The starting design is an antibody Fv that sits mainly along a helix of its target, a Nitrospira protein containing a transcriptional coactivator p15 (PC4) C-terminal domain. All structures and binding effects here are computed, not measured in a laboratory.

Target: MAPQDKKPKPVTTLRCSGIKASIWKNEGMNGPFYNVTVTRSYKGQDGVWKNSESFGLADLEALLVVAQQAKLWVTERSER

Starting design: VH: QVQLQESGPGLVKPSQTLSLTCSFSGFSLTKSYVRVGWIRQPSGKGLEWLAYIKANDKKFYNPSLKSRLTISKDTSKNQVSLKITSVTAADTAVYFCARVEDFASDYWGQGTLVTVSS VL: DIQMTQSTSSLSASVGDRVTITCRASQRINNVVAWYQQKPGKAVKLLIYYVNNLYSGVPSRFSGSGSGTDYTLTISSLQQEDFATYFCQQGDLKTYTFGQGTKLEIK

Predicted structure:
């Protein structure tokens, strides 16, 4: 069976340059929890925006920035 | 529509306790990631954060002023209050109430002037 | 304690200019910086949060950048309504610190 086309959307997205941290909310037995995915957005040769899971040297500082921001965002929403 | 409004005494004598109340509407202090609290601005000067409080009653104070500050809330009234003890002329300022989300103050009251004078 | 320093207290510019306002942290911070606009008689407005995220309803001519200790607010083409005082702010799980402000005046 082909995969379902529909995906849940992130509750928020944090960006630095072309690097995007998407934050996803899930429901667990002990209440909500969050997962973070980080991608690099780029415009393909066809003019369409695409995502990559690989990062060059020029992207790594931005990766650190969005990771720090995402950690703080999740921490604030996970506190009991 | 989110609104915050400050209420204060206007004039306070030195050494007394300054009491402020923020009444807010358009939201309740219930979400774990929202804070409400106080920022002040002396005339012609910059902004100084004083204190924030969360729904779970966790409190955060400016370290340079912490010994003189007490923040509290009344959830049923949508109110947050601040006390500043042993006031001096240096405490003369406009006092703002603000809501914080994502570590930024996204809604501010108009401010209330408090003057400390003999 | 973290201090946020806006080295320029006043800046003169003309409508249409590109304006950059800077803010320096006394030590490396967690890249959680906000920018605010203050005008006399009006509520303080949030412009930018998380260094470079535009707050809802803020015109796209406003942008933020920076990391580590150095952060900037840029207005790409200054409008008449942009003359105001601008403050940076860092925040974290425990404490919050504002810069002293930069007043943007019409030339």
């Amino acid at each position: 069976m082909a995969p379902q086309d529909k995906k849940p959307k992130p509750v928020t997205t944090l960006r630095c340059s072309g690097i995007k941290a998407s934050i996803w909310k899930n429901e667990g037995m002990n209440g909500p929890f969050y997962n973070v995915t980080v991608t690099r957005s780029y415009k393909g040769q066809d003019g369409v925006w695409k995502n990559s899971e690989s990062f060059g040297l020029a992207d790594l500082e931005a990766l650190l920035v969005v990771a720090q921001q995402a950690k703080l965002w999740v921490t604030e929403r996970s506190e009991r | 529509q989110v609104q915050l409004q400050e209420s204060g005494p206007g004039l306070v004598k030195p050494s007394q306790t300054l009491s402020l109340t923020c009444s807010f509407s358009g939201f309740s202090l219930t979400k774990s990631y929202v804070r409400v609290g106080w920022i002040r601005q002396p005339s012609g000067k910059g902004l100084e954060w004083l204190a924030y409080i969360k729904a779970n009653d966790k409190k955060f104070y400016n370290p340079s002023l912490k010994s003189r500050l007490t923040i509290s809330k009344d959830t049923s009234k949508n109110q947050v209050s601040l006390k500043i003890t042993s006031v001096t002329a240096a405490d003369t300022a406009v006092y703002f109430c603000a809501r914080v989300e994502d570590f930024a103050s996204d809604y501010w009251g108009q401010g209330t002037l408090v003057t400390v004078s003999s | 304690d973290i201090q946020m320093t806006q080295s320029t207290s006043s800046l003169s510019a003309s409508v249409g200019d590109r304006v950059t306002i800077t803010c320096r942290a006394s030590q490396r911070i967690n890249n959680v910086v906000a920018w605010y606009q203050q005008k006399p008689g009006k509520a303080v407005k949030l412009l930018i949060y998380y260094v470079n995220n535009l707050y809802s309803g803020v015109p796209s001519r406003f942008s933020g950048s920076g990391s580590g200790t150095d952060y900037t607010l840029t207005i790409s083409s200054l409008q008449q309504e942009d003359f105001a005082t601008y403050f940076c702010q860092q925040g974290d799980l425990k404490t919050y610190t504002f810069g002293q402000g930069t007043k943007l005046e019409i030339k």

H: and L: mark the binder's heavy and light chains, and target residues have no prefix. Numbering is sequential along each chain.

The heavy chain pairs charges: H:R35, H:K54 and H:K58 meet the acidic E76/E79 patch, while H:E101 and H:D102 meet R77. H:F103 and several light-chain residues surround L72, and CDR-L2 reaches a strand at L14 and R15. Each round makes one substitution in the parent sequence, the best design so far.

## Round 1: L:N31V

Problem: Is the L:N31V variant a poorer binder than the parent sequence?

Solution: No, it is predicted to be equivalent, and the parent stays. In CDR-L1, asparagine rests against V65 and hydrogen-bonds to Q68 and, through its backbone, Q69. Valine packs against the same residues, which may offset the lost hydrogen bonds.

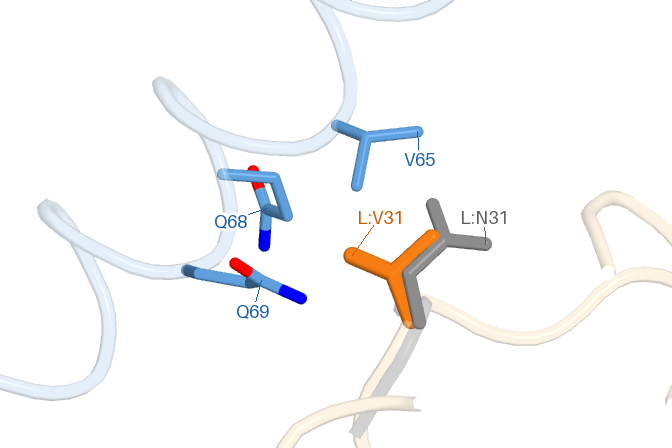
L:N31V beside V65, Q68 and Q69, with the old side chain gray, the new one orange and target residues blue. Throughout, dashed lines are the polar contacts of just the one model drawn; the text counts only contacts that most of the models share.

## Round 2: L:L93M

Problem: Might L:L93M be expected to weaken binding?

Solution: No; predicted binding is similar, so leucine stays. This CDR-L3 residue lies against L72 and T75, whereas the longer, flexible methionine lies against E76, apparently an even trade.

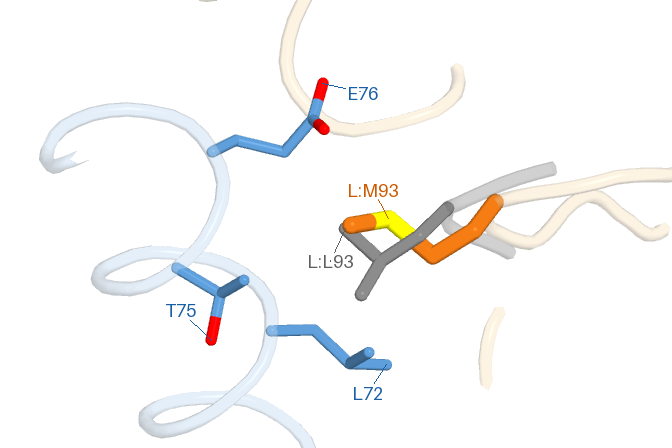
L:L93M with L72, T75 and E76.

## Round 3: L:N30H

Problem: Is the antibody a worse binder after L:N30H?

Solution: No, it is modelled to bind about the same, and the parent stands. Asparagine in CDR-L1 touches L72, while histidine's ring touches Q68 instead. This particular contact with L72 seems replaceable.

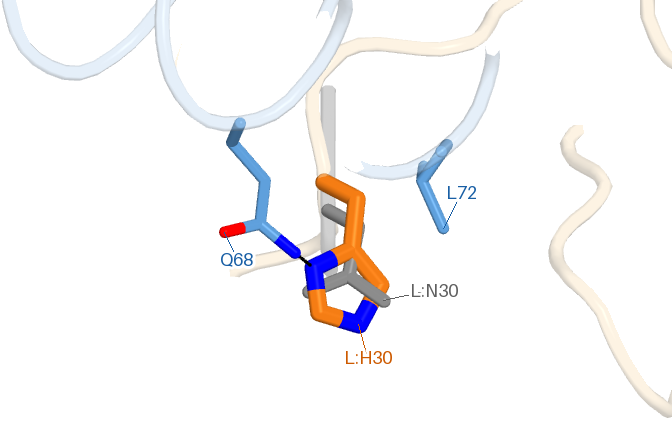
L:N30H with Q68 and L72.

## Round 4: L:Y50T

Problem: Does L:Y50T improve binding?

Solution: No, predicted binding is worse, so tyrosine stays. From CDR-L2, its ring spans L14 on the strand and Q69 and W73 on the helix, and its backbone hydrogen-bonds to Q69. Threonine, probably too short to cover this surface, keeps only the packing against Q69. The H:E101 salt bridge to R77 also disappears.

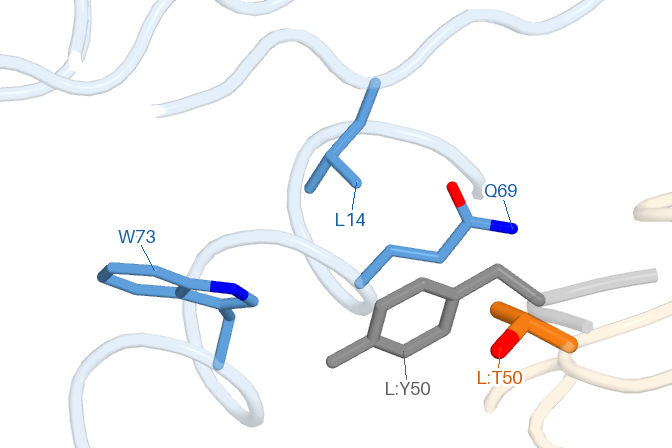
L:Y50T with L14, Q69 and W73.

## Round 5: H:S32N

Problem: Is H:S32N tolerated without loss of affinity?

Solution: Yes, predicted affinity even improves, and this variant becomes the parent sequence. Serine in CDR-H1 only grazes E76, R77 and E79. Asparagine hydrogen-bonds to the backbone of R80, plausibly because its amide reaches farther than serine's hydroxyl.

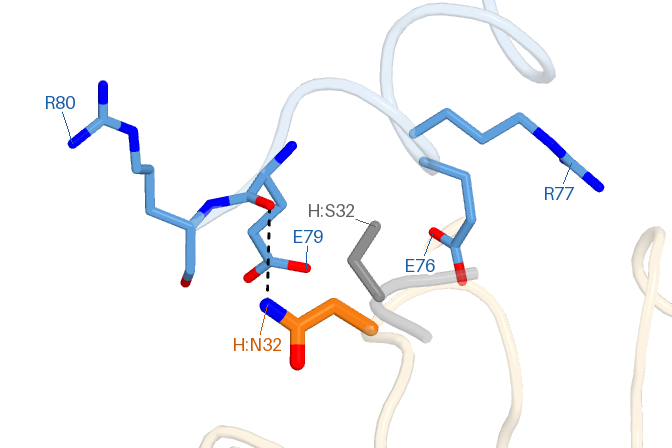
H:S32N with E76, R77, E79 and R80.

## Round 6: L:V32K

Problem: Is L:V32K worth pursuing for binding?

Solution: No, it is predicted to bind far worse and is dropped. Valine in CDR-L1 gives L72 a small, nonpolar partner. The lysine variant cannot be placed reliably on the target, so its contacts are unknown, but a long, charged side chain probably fits this hydrophobic spot badly.

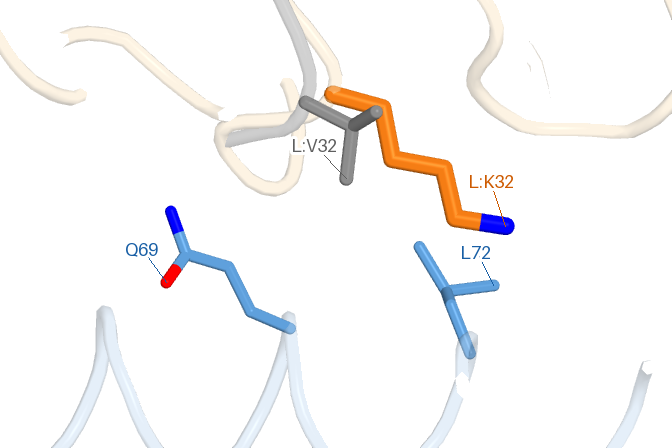
L:V32K laid onto the parent's pose, with Q69 and L72.

## Round 7: H:F103I

Problem: Is the H:F103I variant a poorer binder than its parent?

Solution: Yes, it is computed to be poorer, and phenylalanine stays. The CDR-H3 ring covers L72 and E76, while the smaller, branched isoleucine holds only L72. L:L93 picks up E76, but L:N30 leaves L72, and hydrogen bonds from L:N31 to Q68 and L:S67 to E61 vanish. The ring may help seat the light chain too.

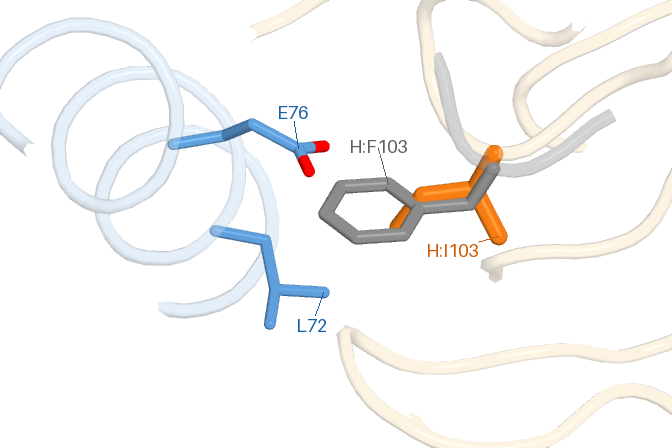
H:F103I with L72 and E76.

## Round 8: L:V51F

Problem: Might the L:V51F variant bind more poorly?

Solution: Yes, poorer binding is expected, so valine stays. Valine in CDR-L2 scarcely reaches Q69, and phenylalanine only skims R15, C16 and Q69. Nearby, L:N30 trades L72 for a backbone hydrogen bond to Q69 and L:L93 gains E76, but hydrogen bonds from L:N31 to Q68 and L:Y50 to Q69 are lost. The added bulk seems to disturb its neighbours.

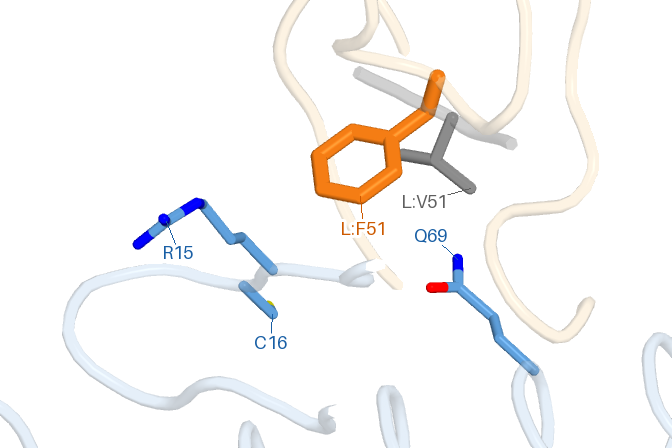
L:V51F with R15, C16 and Q69.

## Round 9: H:R35N

Problem: Is binding worse after H:R35N?

Solution: Yes, modelled binding is worse, and arginine is retained. Its salt bridge from CDR-H1 to E76 becomes a hydrogen bond from a shorter, neutral amide, suggesting that charge or reach matters. Hydrogen bonds also go from H:N32 to R80, H:N56 to E79 and L:S67 to E61.

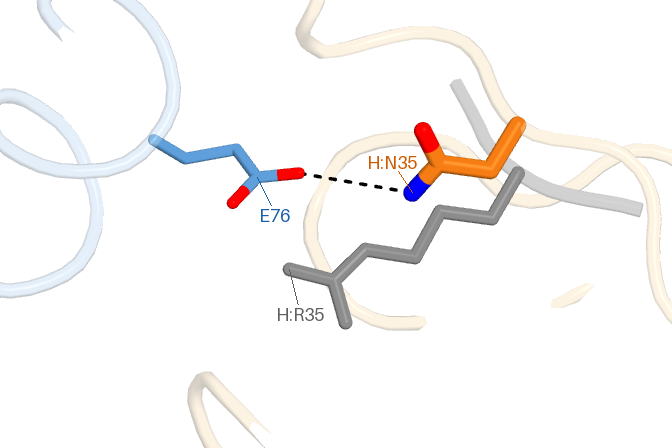
H:R35N with E76.

## Round 10: L:N30T

Problem: Does L:N30T make the antibody bind better?

Solution: No, predicted binding stays about the same, and the parent is kept. Where asparagine packs against L72, threonine merely brushes Q68, Q69 and L72. Hydrogen bonds from L:Y50 to Q69 and L:S67 to E61 disappear without evident cost, so losing them probably does not by itself explain earlier declines.

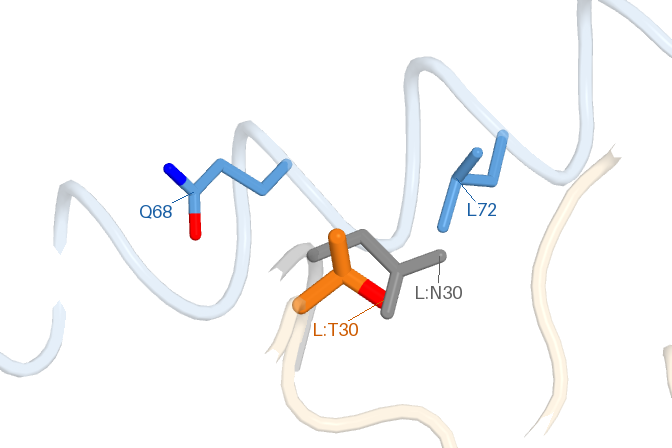
L:N30T with Q68 and L72.

## Round 11: H:F103N

Problem: Is H:F103N tolerated without loss of affinity?

Solution: No, computed affinity falls, and the substitution is set aside. Small, polar asparagine gives up the ring's packing against L72 and hardly meets E76. L:L93 gains contact with E76, but that apparently cannot replace the lost hydrophobic cover.

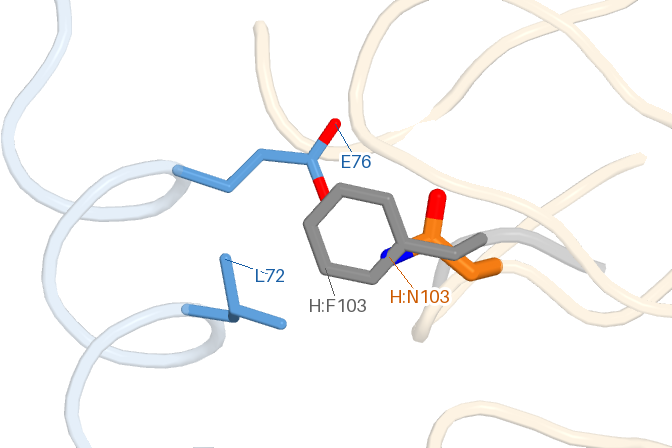
H:F103N with L72 and E76.

## Round 12: L:I29T

Problem: Is the L:I29T variant worth pursuing?

Solution: Yes, it is predicted to bind better and becomes the parent sequence, with H:S32N retained. Both isoleucine and the smaller, more polar threonine make only glancing contact with Q68 from CDR-L1. The contacts do not explain the gain.

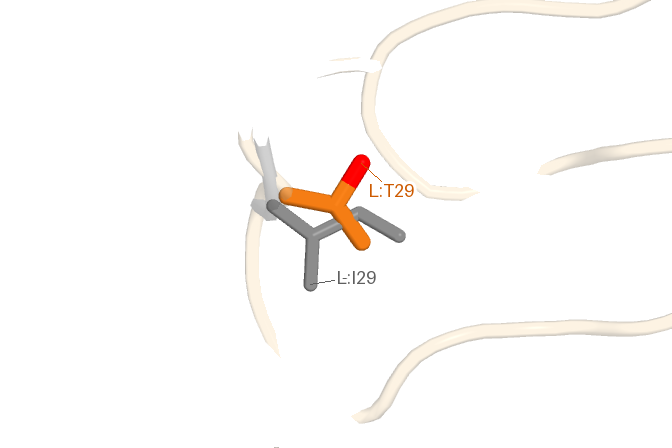
L:I29T, with no target residue close enough to be drawn.

## Round 13: H:F103W

Problem: Does H:F103W give a poorer binder than the parent sequence?

Solution: Yes, a poorer binder is predicted, and the parent stands. Tryptophan packs against L72 and E76 as phenylalanine does, but L:L93 loses T75. The larger ring may crowd the site, so being aromatic seems insufficient.

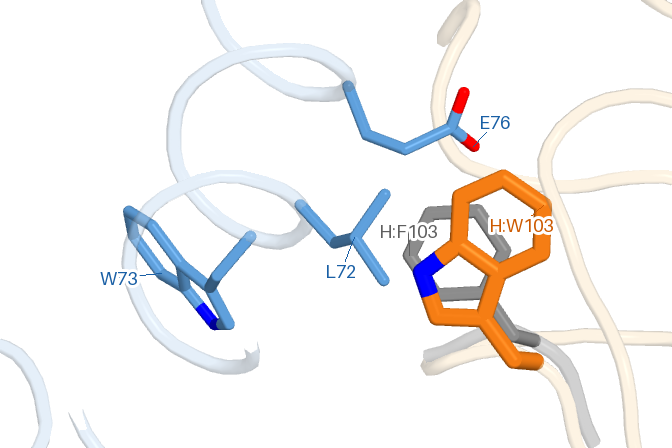
H:F103W with L72, W73 and E76.

## Round 14: H:F103I

Problem: Might H:F103I weaken binding now that the parent carries L:I29T?

Solution: Yes, poorer binding is again expected, so phenylalanine remains. This time isoleucine loses the L72 packing and only grazes E76. L:N30 gains a hydrogen bond to Q68 and L:L93 packs against E76, without making up the difference. Together, the substitutions here suggest that phenylalanine's size and flat shape both matter.

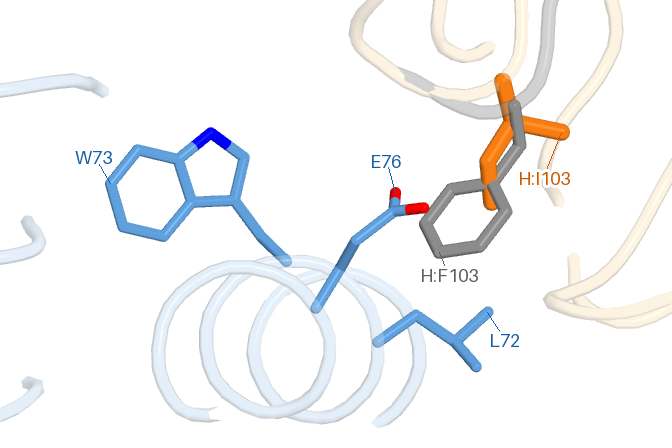
H:F103I with L72, W73 and E76.

## Round 15: L:L93I

Problem: Is the antibody a worse binder after L:L93I?

Solution: No, computed binding is about the same, and leucine stays. Isoleucine keeps the contacts with L72 and T75 despite its different branching. As with methionine, a nonpolar side chain of similar size seems sufficient.

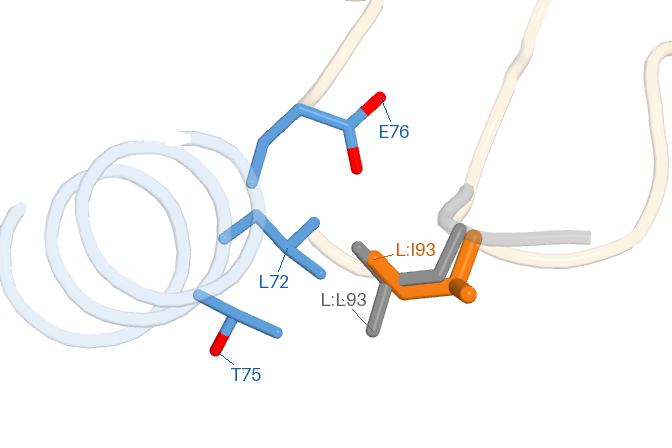
L:L93I with L72, T75 and E76.

## Round 16: L:N53K

Problem: Does L:N53K improve binding?

Solution: Yes, predicted binding goes up, and the substitution is kept. Asparagine in CDR-L2 has no lasting target contact, whereas lysine hydrogen-bonds to the backbone of T13, probably thanks to its length. Other gains may contribute: H:D102 hydrogen-bonds to W73, and L:N30 both packs against and hydrogen-bonds to Q68.

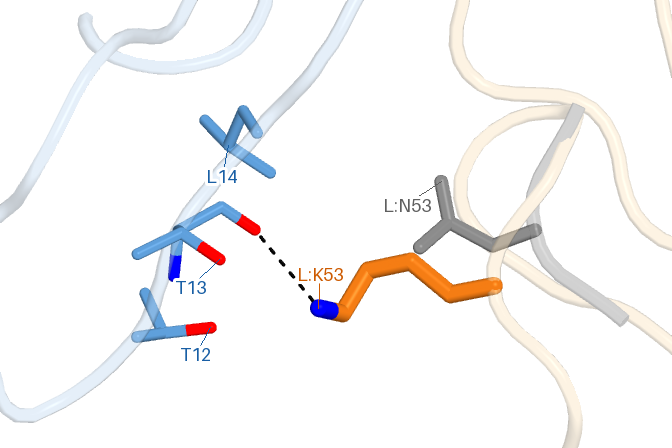
L:N53K with T12, T13 and L14.

## What the target wants

The best design carries H:S32N, L:I29T and L:N53K. It is predicted to bind far better than the start, with a confidently modelled interface.

Final design: VH: QVQLQESGPGLVKPSQTLSLTCSFSGFSLTKNYVRVGWIRQPSGKGLEWLAYIKANDKKFYNPSLKSRLTISKDTSKNQVSLKITSVTAADTAVYFCARVEDFASDYWGQGTLVTVSS VL: DIQMTQSTSSLSASVGDRVTITCRASQRTNNVVAWYQQKPGKAVKLLIYYVNKLYSGVPSRFSGSGSGTDYTLTISSLQQEDFATYFCQQGDLKTYTFGQGTKLEIK

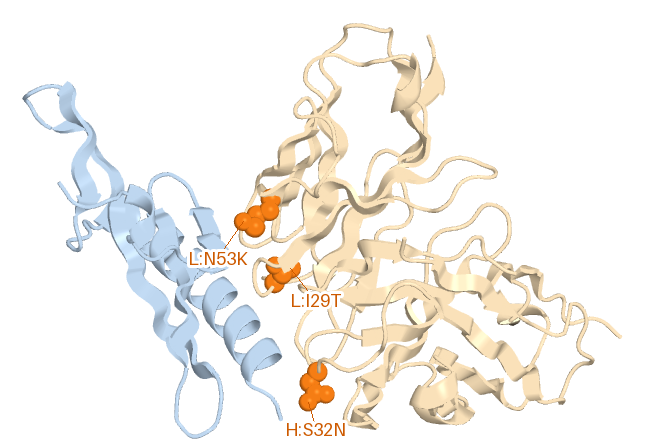
The final complex, with the target pale blue, the binder pale orange and side chains that differ from the start as orange spheres.

The predictions favor closely fitted hydrophobic packing: phenylalanine at H:103 over L72 and E76, and a broad tyrosine ring at L:50 across L14, Q69 and W73. They also favor arginine at H:35 opposite E76. The other charge pairs, including H:K54 and H:K58 with E79 and H:E101 and H:D102 with R77, appear in the final model but are not tested directly. At the edges, the predictions favor polar side chains that reach target backbone, namely asparagine at H:32 and lysine at L:53. Threonine is preferred at L:29, for unclear reasons.

L:30, L:31 and L:93 accept the substitutions tried with little predicted effect. The predictions argue against lysine in place of the small, nonpolar L:V32, a bulky ring at L:51, shortening L:Y50 or H:R35, and exchanging H:F103 for a smaller or larger side chain.